Mutations in an antibody Fv directed at toxin RelE2

The target was toxin RelE2 from Burkholderiaceae: MTVTVEWTATALLNLADILDYVREQSPQGADTLAVEIQAKTGRIAADPKLFRVGRVRGTREAVVTENYLLVYRIVGDVAQILNVLHTRRQWPAHKGRR

The starting Fv, numbered sequentially along each chain, was: VH: QVQLQESGPGLVKPSETLSLTCTVSGFSVSDYGLHWVRQAPGKGLEWLGVIKPNGKTDYNTPFTSRLTISVDTSKNQFSLKLSSVTAADTAVYYCARQKKHVIDHWGQGTLVTVSS VL: EIVLTQSPDFQSVTPKEKVTITCRASQSLPAIFHWYQQKPDQSPKLLIKHIFILHSGIPSRFSGSGSGTDFTLTINSLEAEDAATYYCQQLHGGRSTFGQGTKLEIK

In silico complex, binder last:
């Protein structure tokens, strides 16, 4: 079963911020991360249930590198990328204490 | 309120250096990425390079040996120098501002003709 | 090095039609993909950022979409003022590449 991959606005803005951050440290590292994200989204499109169930109900998580992962959900024939996160970052933010 | 305006000679002789200045208002040159983009007559947009807030530059590969982009914070200007010009460098030259991840404002452009 | 290839190079269109312009990237970098409009004798202006986000003041008849390496600009119900050249762009860490442009003319 294959699906179309779509990105939320939040996910795209976060990815742009991450790529800028990584590029300031290593231009090659940023190019590598972009290639790995493309490869991972291709695998999600080909087999959307391949990757682990996410920390948030209804989501899945795909590790892109040792430092970054994609959070996505499956809605019909679409895998919607909800966020790009550093693997050590808290997700989701605590709502009950806001 | 954000404005960018290119200025400089409209005619440059082959083998000489093309020198342009972009004067900005409504923002500080030290706070944004500042780009030069050109467009040969009847052709598409060609990115030349950027100077970033940290002072670092990045140039399009064909221009790395000929291009210098610099900033003058006291005049709130940034500039382009392109050495050893030929007729192929005839174009409209634009300065532009990058805010976050996009170029959001452009100058009006100035035509530079390289001719004997 | 990312190369952006637009299609078509030129299109003659009728007002009120739906118009689609495509841009193919040699590598997929969706967060850094934008569209610009350039009317004759004018500077380019930002149209759509990050694939589908309309820039402030841009009419809702414009929309963007894309996945993988294929990106699309759509004009729903074309107006005469939309006659222009459209450029896709990637912008990553300050470095930029533009597509070759797509010129739309009104019949």

All structures and binding outcomes described here were computed, not measured.

The first mutant carried light-chain Phe52→Leu in CDR-L2, where the aromatic ring lay against target Ala9 and Leu12. It was predicted to bind better and replaced the starting design as the reference. Leucine kept only the Leu12 contact, but light-chain Pro30 now reached target Leu15 and Ala34, and light-chain Ile32 met target Ala16. Light-chain Leu29 left target Ala34, and heavy-chain His101 lost a hydrogen bond to target Asp20. The smaller side chain may have let CDR-L1 settle more closely against the helices.

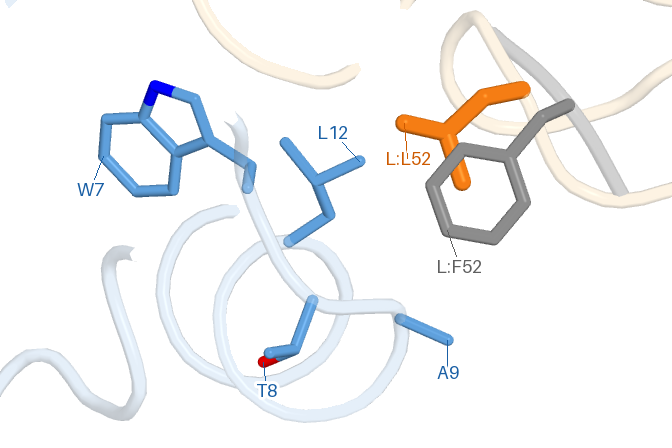
Light-chain Phe52→Leu beside target Ala9 and Leu12, with the old side chain gray, the new one orange and target residues blue. Here and below, any dashes link polar atoms that lie close in one sampled model; the discussion ignores those that don't recur across predictions.

Heavy-chain His101→Asn altered a CDR-H3 residue that touched target Ala16 and Asp20 and hydrogen-bonded to Asp17. Predicted affinity was essentially unchanged, and the reference was kept. Asparagine only grazed those three residues, which suggested that the histidine's closer contacts contributed little net binding.

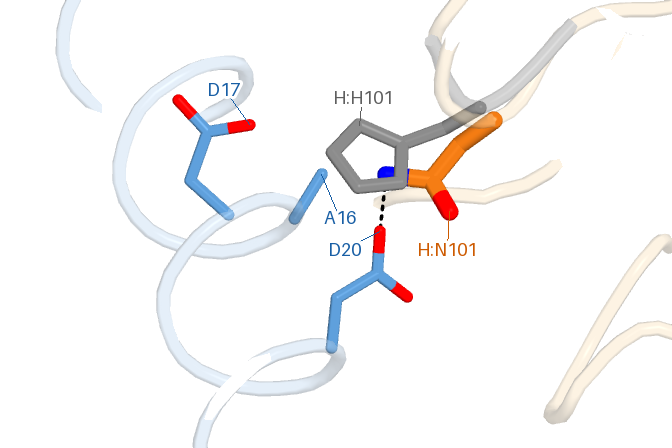
Heavy-chain His101→Asn with target Ala16, Asp17 and Asp20.

Light-chain Pro30→Thr + Ile32→Met changed two CDR-L1 residues, the proline resting on target Leu15 and Ala34 and the isoleucine on Ala16. The mutant came out behind in the prediction. Methionine added target Leu19, but threonine merely brushed Leu15 and Leu19, and the intervening light-chain Ala31 lost target Ala16. The loop probably fitted less snugly, although neither mutation could be blamed alone.

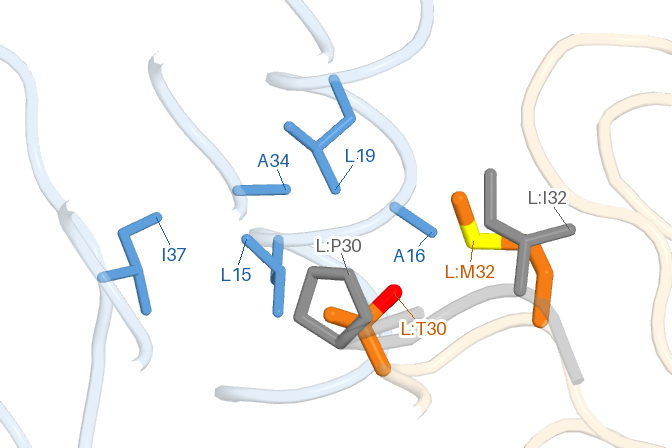
Light-chain Pro30→Thr + Ile32→Met near target Leu15, Ala16, Leu19 and Ala34.

Light-chain Ala31→Gly removed a methyl group that sat against target Leu15 and Ala16. Predicted affinity fell sharply. Glycine held no lasting contact, and neighboring light-chain Pro30 lost target Leu15. The methyl group probably filled a small hydrophobic hollow, and glycine may also have loosened the loop.

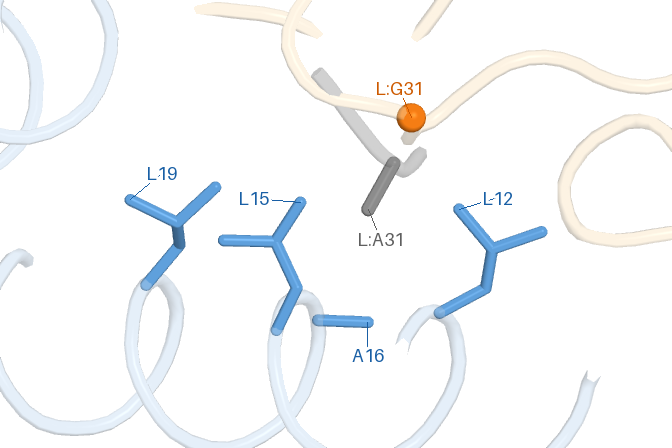
Light-chain Ala31→Gly facing target Leu12, Leu15, Ala16 and Leu19.

Light-chain Ile53→Ala shortened a CDR-L2 side chain that covered target Ala9 and Leu13. The result was a large predicted loss. The mutant could not be placed reliably on the toxin, so its contacts were unknown, but the isoleucine's nonpolar bulk had plausibly helped anchor the loop.

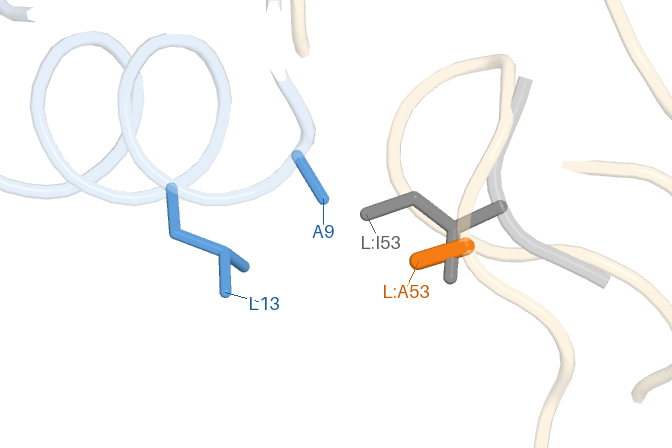
Light-chain Ile53→Ala beside target Ala9 and Leu13.

The next mutant combined heavy-chain Lys52→Arg + light-chain His92→Tyr. The CDR-H2 lysine had no stable partner on the toxin, while the CDR-L3 histidine leaned on target Arg23. Predicted affinity rose, and both mutations entered the reference. The new arginine remained unengaged, whereas tyrosine lay against target Leu19 and hydrogen-bonded to Arg23, Asp31 and the backbone of Ala30. Light-chain Pro30 lost target Leu15. Tyrosine, whose ring and hydroxyl suit a boundary between nonpolar and charged surface, was the likelier contributor, though it was not tested alone.

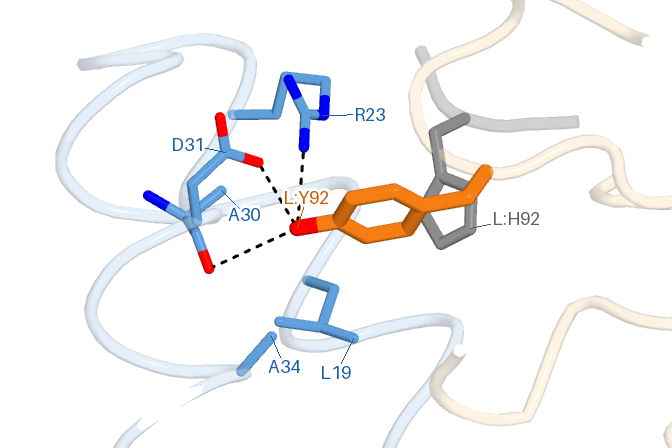
Light-chain His92→Tyr among target Leu19, Arg23, Ala30 and Asp31.

Heavy-chain Pro53→Arg + light-chain Gly94→Val changed positions in CDR-H2 and CDR-L3 that made no persistent contact with the toxin. The pair came out ahead in the prediction and was carried forward. Neither new residue engaged the target, but light-chain Tyr92 gained a backbone hydrogen bond to target Arg23. An indirect effect on loop shape was possible, but the contacts did not show which mutation mattered.

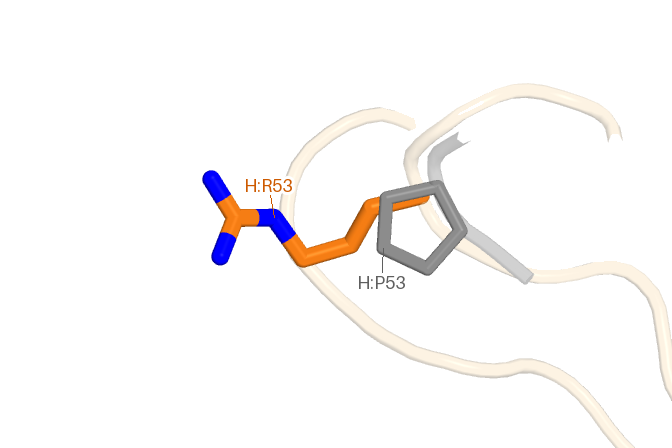
Heavy-chain Pro53→Arg, with no target residue near enough to be drawn.

Light-chain Ser28→Tyr replaced a CDR-L1 serine that hydrogen-bonded to target Gln38. This brought a predicted gain, and the mutant became the reference. Tyrosine lay against Gln38 instead of bonding to it. A broad ring covering the glutamine may have been worth more than a hydrogen bond for which water could compete.

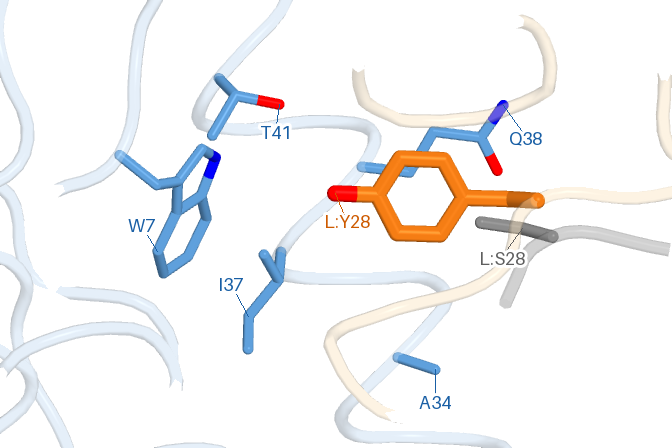
Light-chain Ser28→Tyr near target Ile37, Gln38 and Thr41.

Light-chain Pro30→Phe put an aromatic residue where proline now touched target Leu19 and Ala34. The mutant was predicted to bind much worse. Phenylalanine reached target Leu15, Ala34, Ile37 and Gln38, but light-chain Ala31, Ile32 and Tyr92 lost their respective contacts with target Leu15, Ala16 and Leu19. The large ring apparently made its own contacts by propping its neighbors away from the helix.

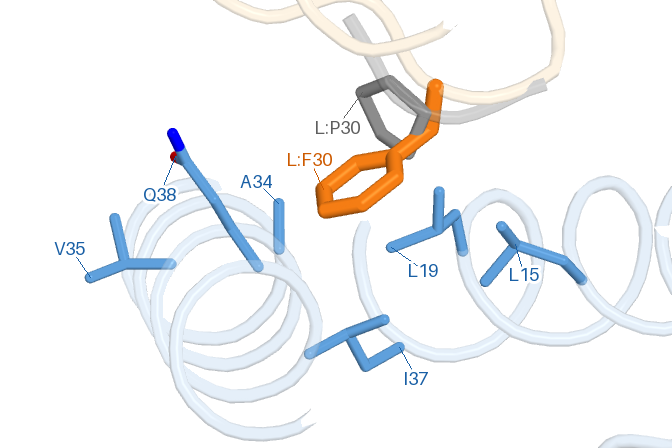
Light-chain Pro30→Phe with target Leu15, Leu19, Ala34, Ile37 and Gln38.

Light-chain Ala31→Phe enlarged the residue nestled among target Leu12, Leu15 and Ala16. Predicted affinity dropped steeply, and no trustworthy binding arrangement emerged. A space that accommodated a methyl group probably had no room for a benzyl group.

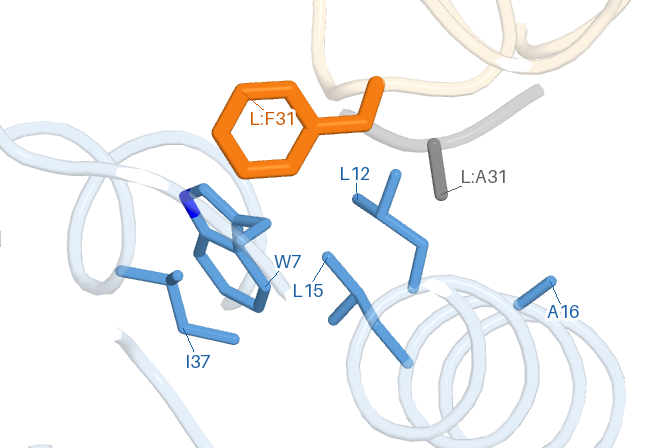
Light-chain Ala31→Phe beside target Trp7, Leu12, Leu15 and Ala16.

In heavy-chain His101→Leu + light-chain Pro30→Phe, the histidine had touched target Ala16 and Asp20 and bonded to Asp17, while the proline had met target Leu19 and Ala34. The mutant came out far behind in the prediction. Leucine contacted target Leu19 and Asp20, and phenylalanine Ala34 and Gln38. Heavy-chain Arg53 gained a salt bridge to target Glu24, but light-chain Ala31, His50 and Tyr92 lost target Leu15, Leu13 and Leu19, respectively. Given its effect alone, the phenylalanine could have accounted for the outcome.

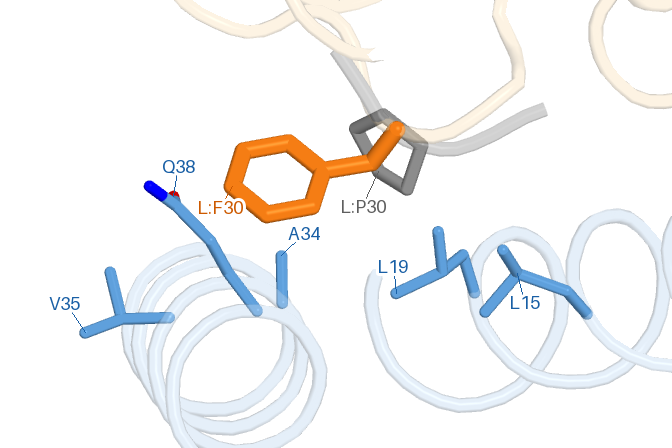
Light-chain Pro30→Phe in the double mutant, near target Leu15, Leu19, Ala34 and Gln38.

Heavy-chain Asn54→Ser changed a CDR-H2 residue that had hydrogen-bonded to target Glu24 in the starting design but had no regular partner in the reference. The prediction stayed about level, and the mutation was not retained. Serine was equally unengaged, as expected of a position at the margin of the site.

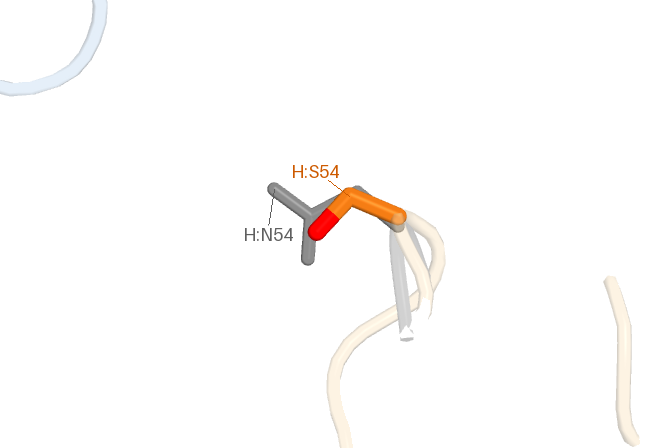
Heavy-chain Asn54→Ser, with no target residue within drawing distance.

Light-chain Tyr92→Arg replaced the residue that covered target Leu19 and formed a hydrogen bond to Asp31 and a backbone hydrogen bond to Arg23. Predicted affinity fell. Arginine made a salt bridge with target Asp31 and touched Ala34, while light-chain Gly93 took up a backbone bond to target Arg23 and light-chain Tyr28 reached target Ile37. However, the ring's contact with Leu19 was gone, and heavy-chain Arg52 lay close to the like charge of target Arg23. Lost packing and repulsion may together have outweighed the new ion pair.

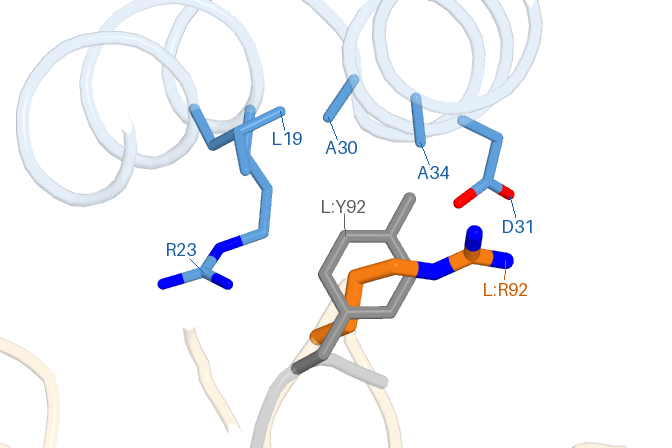
Light-chain Tyr92→Arg among target Leu19, Arg23, Asp31 and Ala34.

Heavy-chain His101→Leu + light-chain Ile51→Ala altered the histidine beside target Ala16, Asp17 and Asp20 and a CDR-L2 isoleucine resting on target Leu12. The predicted loss was large. Leucine retained Ala16 and Asp20 but could not hydrogen-bond to Asp17, and alanine fell short of the toxin. Light-chain His50 lost target Leu13, although light-chain Leu91 gained a backbone hydrogen bond to target Arg23. Thinner CDR-L2 packing was a plausible cause, but the two mutations were not separated.

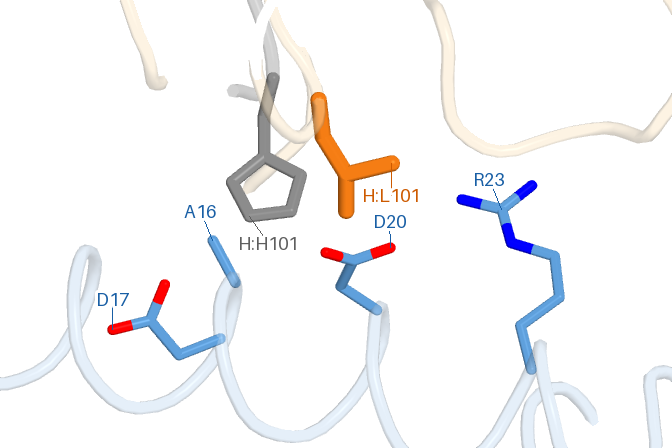
Heavy-chain His101→Leu with target Ala16, Asp17, Asp20 and Arg23.

Light-chain Tyr28→Ser + Leu52→Ser put small polar residues where tyrosine had touched target Gln38 and leucine had touched target Ala9 and Leu12. The mutant was predicted to bind far worse, and the Fv shifted on the toxin. Ser28 made a backbone hydrogen bond to Gln38, which light-chain Leu29 also touched, while Ser52 found no partner. Light-chain Pro30 moved from target Leu19 and Ala34 to Trp7 and Leu15, and heavy-chain Lys100 lost its salt bridge to target Asp17. Removing both supports probably allowed the light chain to slide.

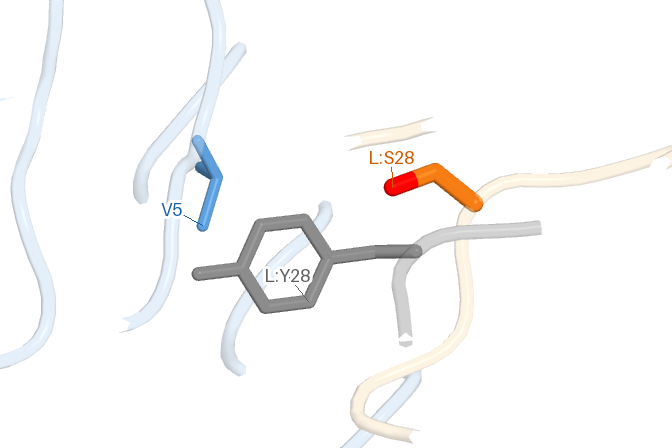
Light-chain Tyr28→Ser near target Val5, with the old binder superimposed on the new pose.

Light-chain Ile51→Met exchanged the branched side chain on target Leu12 for an unbranched one. It came out behind in the prediction. Methionine still touched Leu12, so the contacts did not explain the difference, though its greater flexibility may have carried a cost.

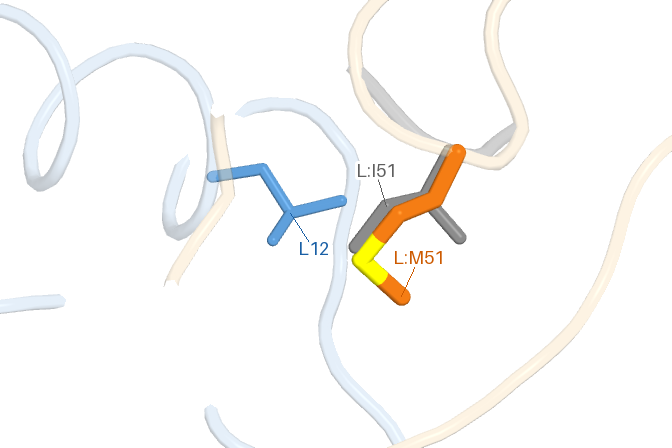
Light-chain Ile51→Met beside target Leu12.

Light-chain Ile32→Val trimmed one carbon from the side chain touching target Ala16. Predicted binding was about the same, and the reference stood. Valine preserved the contact, suggesting that the extra carbon was dispensable.

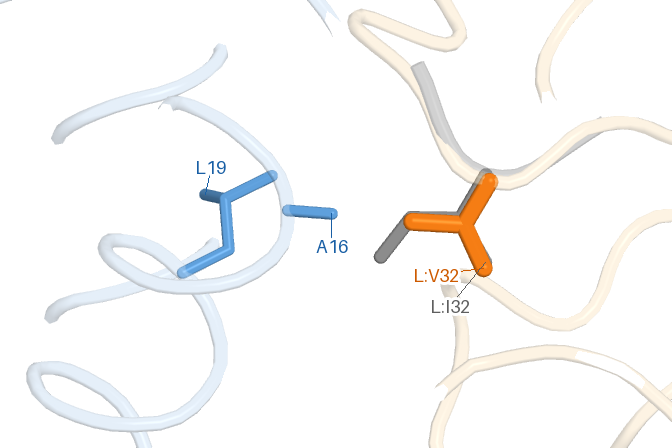
Light-chain Ile32→Val with target Ala16 and Leu19.

Light-chain Ala31→Leu placed a larger aliphatic group where alanine met target Leu12, Leu15 and Ala16. Predicted affinity fell greatly, and the complex could not be modelled with confidence. Together with the glycine and phenylalanine mutants, this pointed to a hollow that needed filling but accepted only a very small side chain.

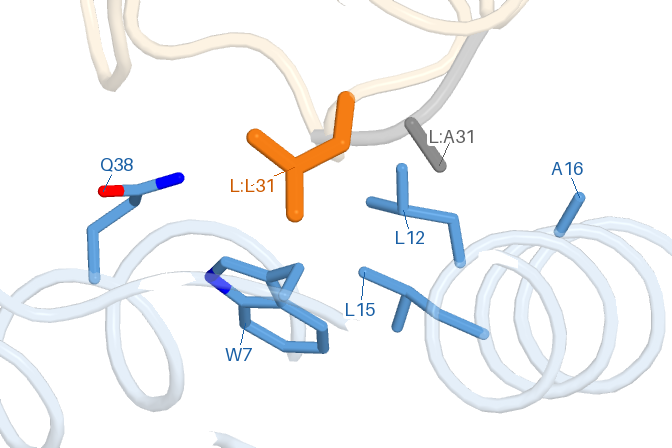
Light-chain Ala31→Leu facing target Trp7, Leu12, Leu15 and Ala16.

The best design overall carried heavy-chain Lys52→Arg + Pro53→Arg and light-chain Ser28→Tyr + Phe52→Leu + His92→Tyr + Gly94→Val. It was predicted to bind far better than the starting Fv, with a confidently modelled interface.

Its sequence was: VH: QVQLQESGPGLVKPSETLSLTCTVSGFSVSDYGLHWVRQAPGKGLEWLGVIRRNGKTDYNTPFTSRLTISVDTSKNQFSLKLSSVTAADTAVYYCARQKKHVIDHWGQGTLVTVSS VL: EIVLTQSPDFQSVTPKEKVTITCRASQYLPAIFHWYQQKPDQSPKLLIKHILILHSGIPSRFSGSGSGTDFTLTINSLEAEDAATYYCQQLYGVRSTFGQGTKLEIK

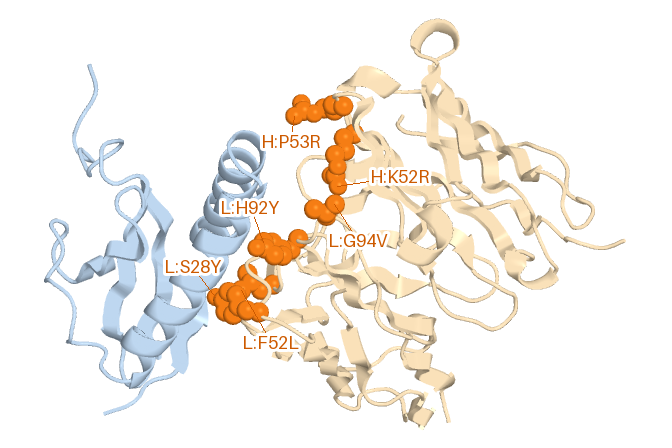
The whole final complex, with the target pale blue, the binder pale orange and side chains that differ from the start as orange spheres.

The predictions favored a close hydrophobic fit, supplied mostly by the light chain, along the helical face formed by target Ala9, Leu12, Leu13, Leu15, Ala16 and Leu19. In CDR-L1 this meant a compact proline at 30, alanine at 31 and either isoleucine or valine at 32. In CDR-L2 it meant branched aliphatic residues at 51, 52 and 53, alongside His50. Tyrosines were preferred at the polar edges, with light-chain Tyr28 against target Gln38 and light-chain Tyr92 spanning target Leu19, Arg23 and Asp31. Heavy-chain Lys100 and His101 complemented the acidic patch at target Asp17 and Asp20, although asparagine served about as well as the histidine.

The predictions disfavored an aromatic ring at light-chain 30, glycine or bulky residues at 31, methionine at 51, arginine at 92, and mutants that cut CDR-L2 side chains down to alanine or serine. Added contacts and salt bridges brought no predicted gain when they came with the loss of much of the surrounding nonpolar fit.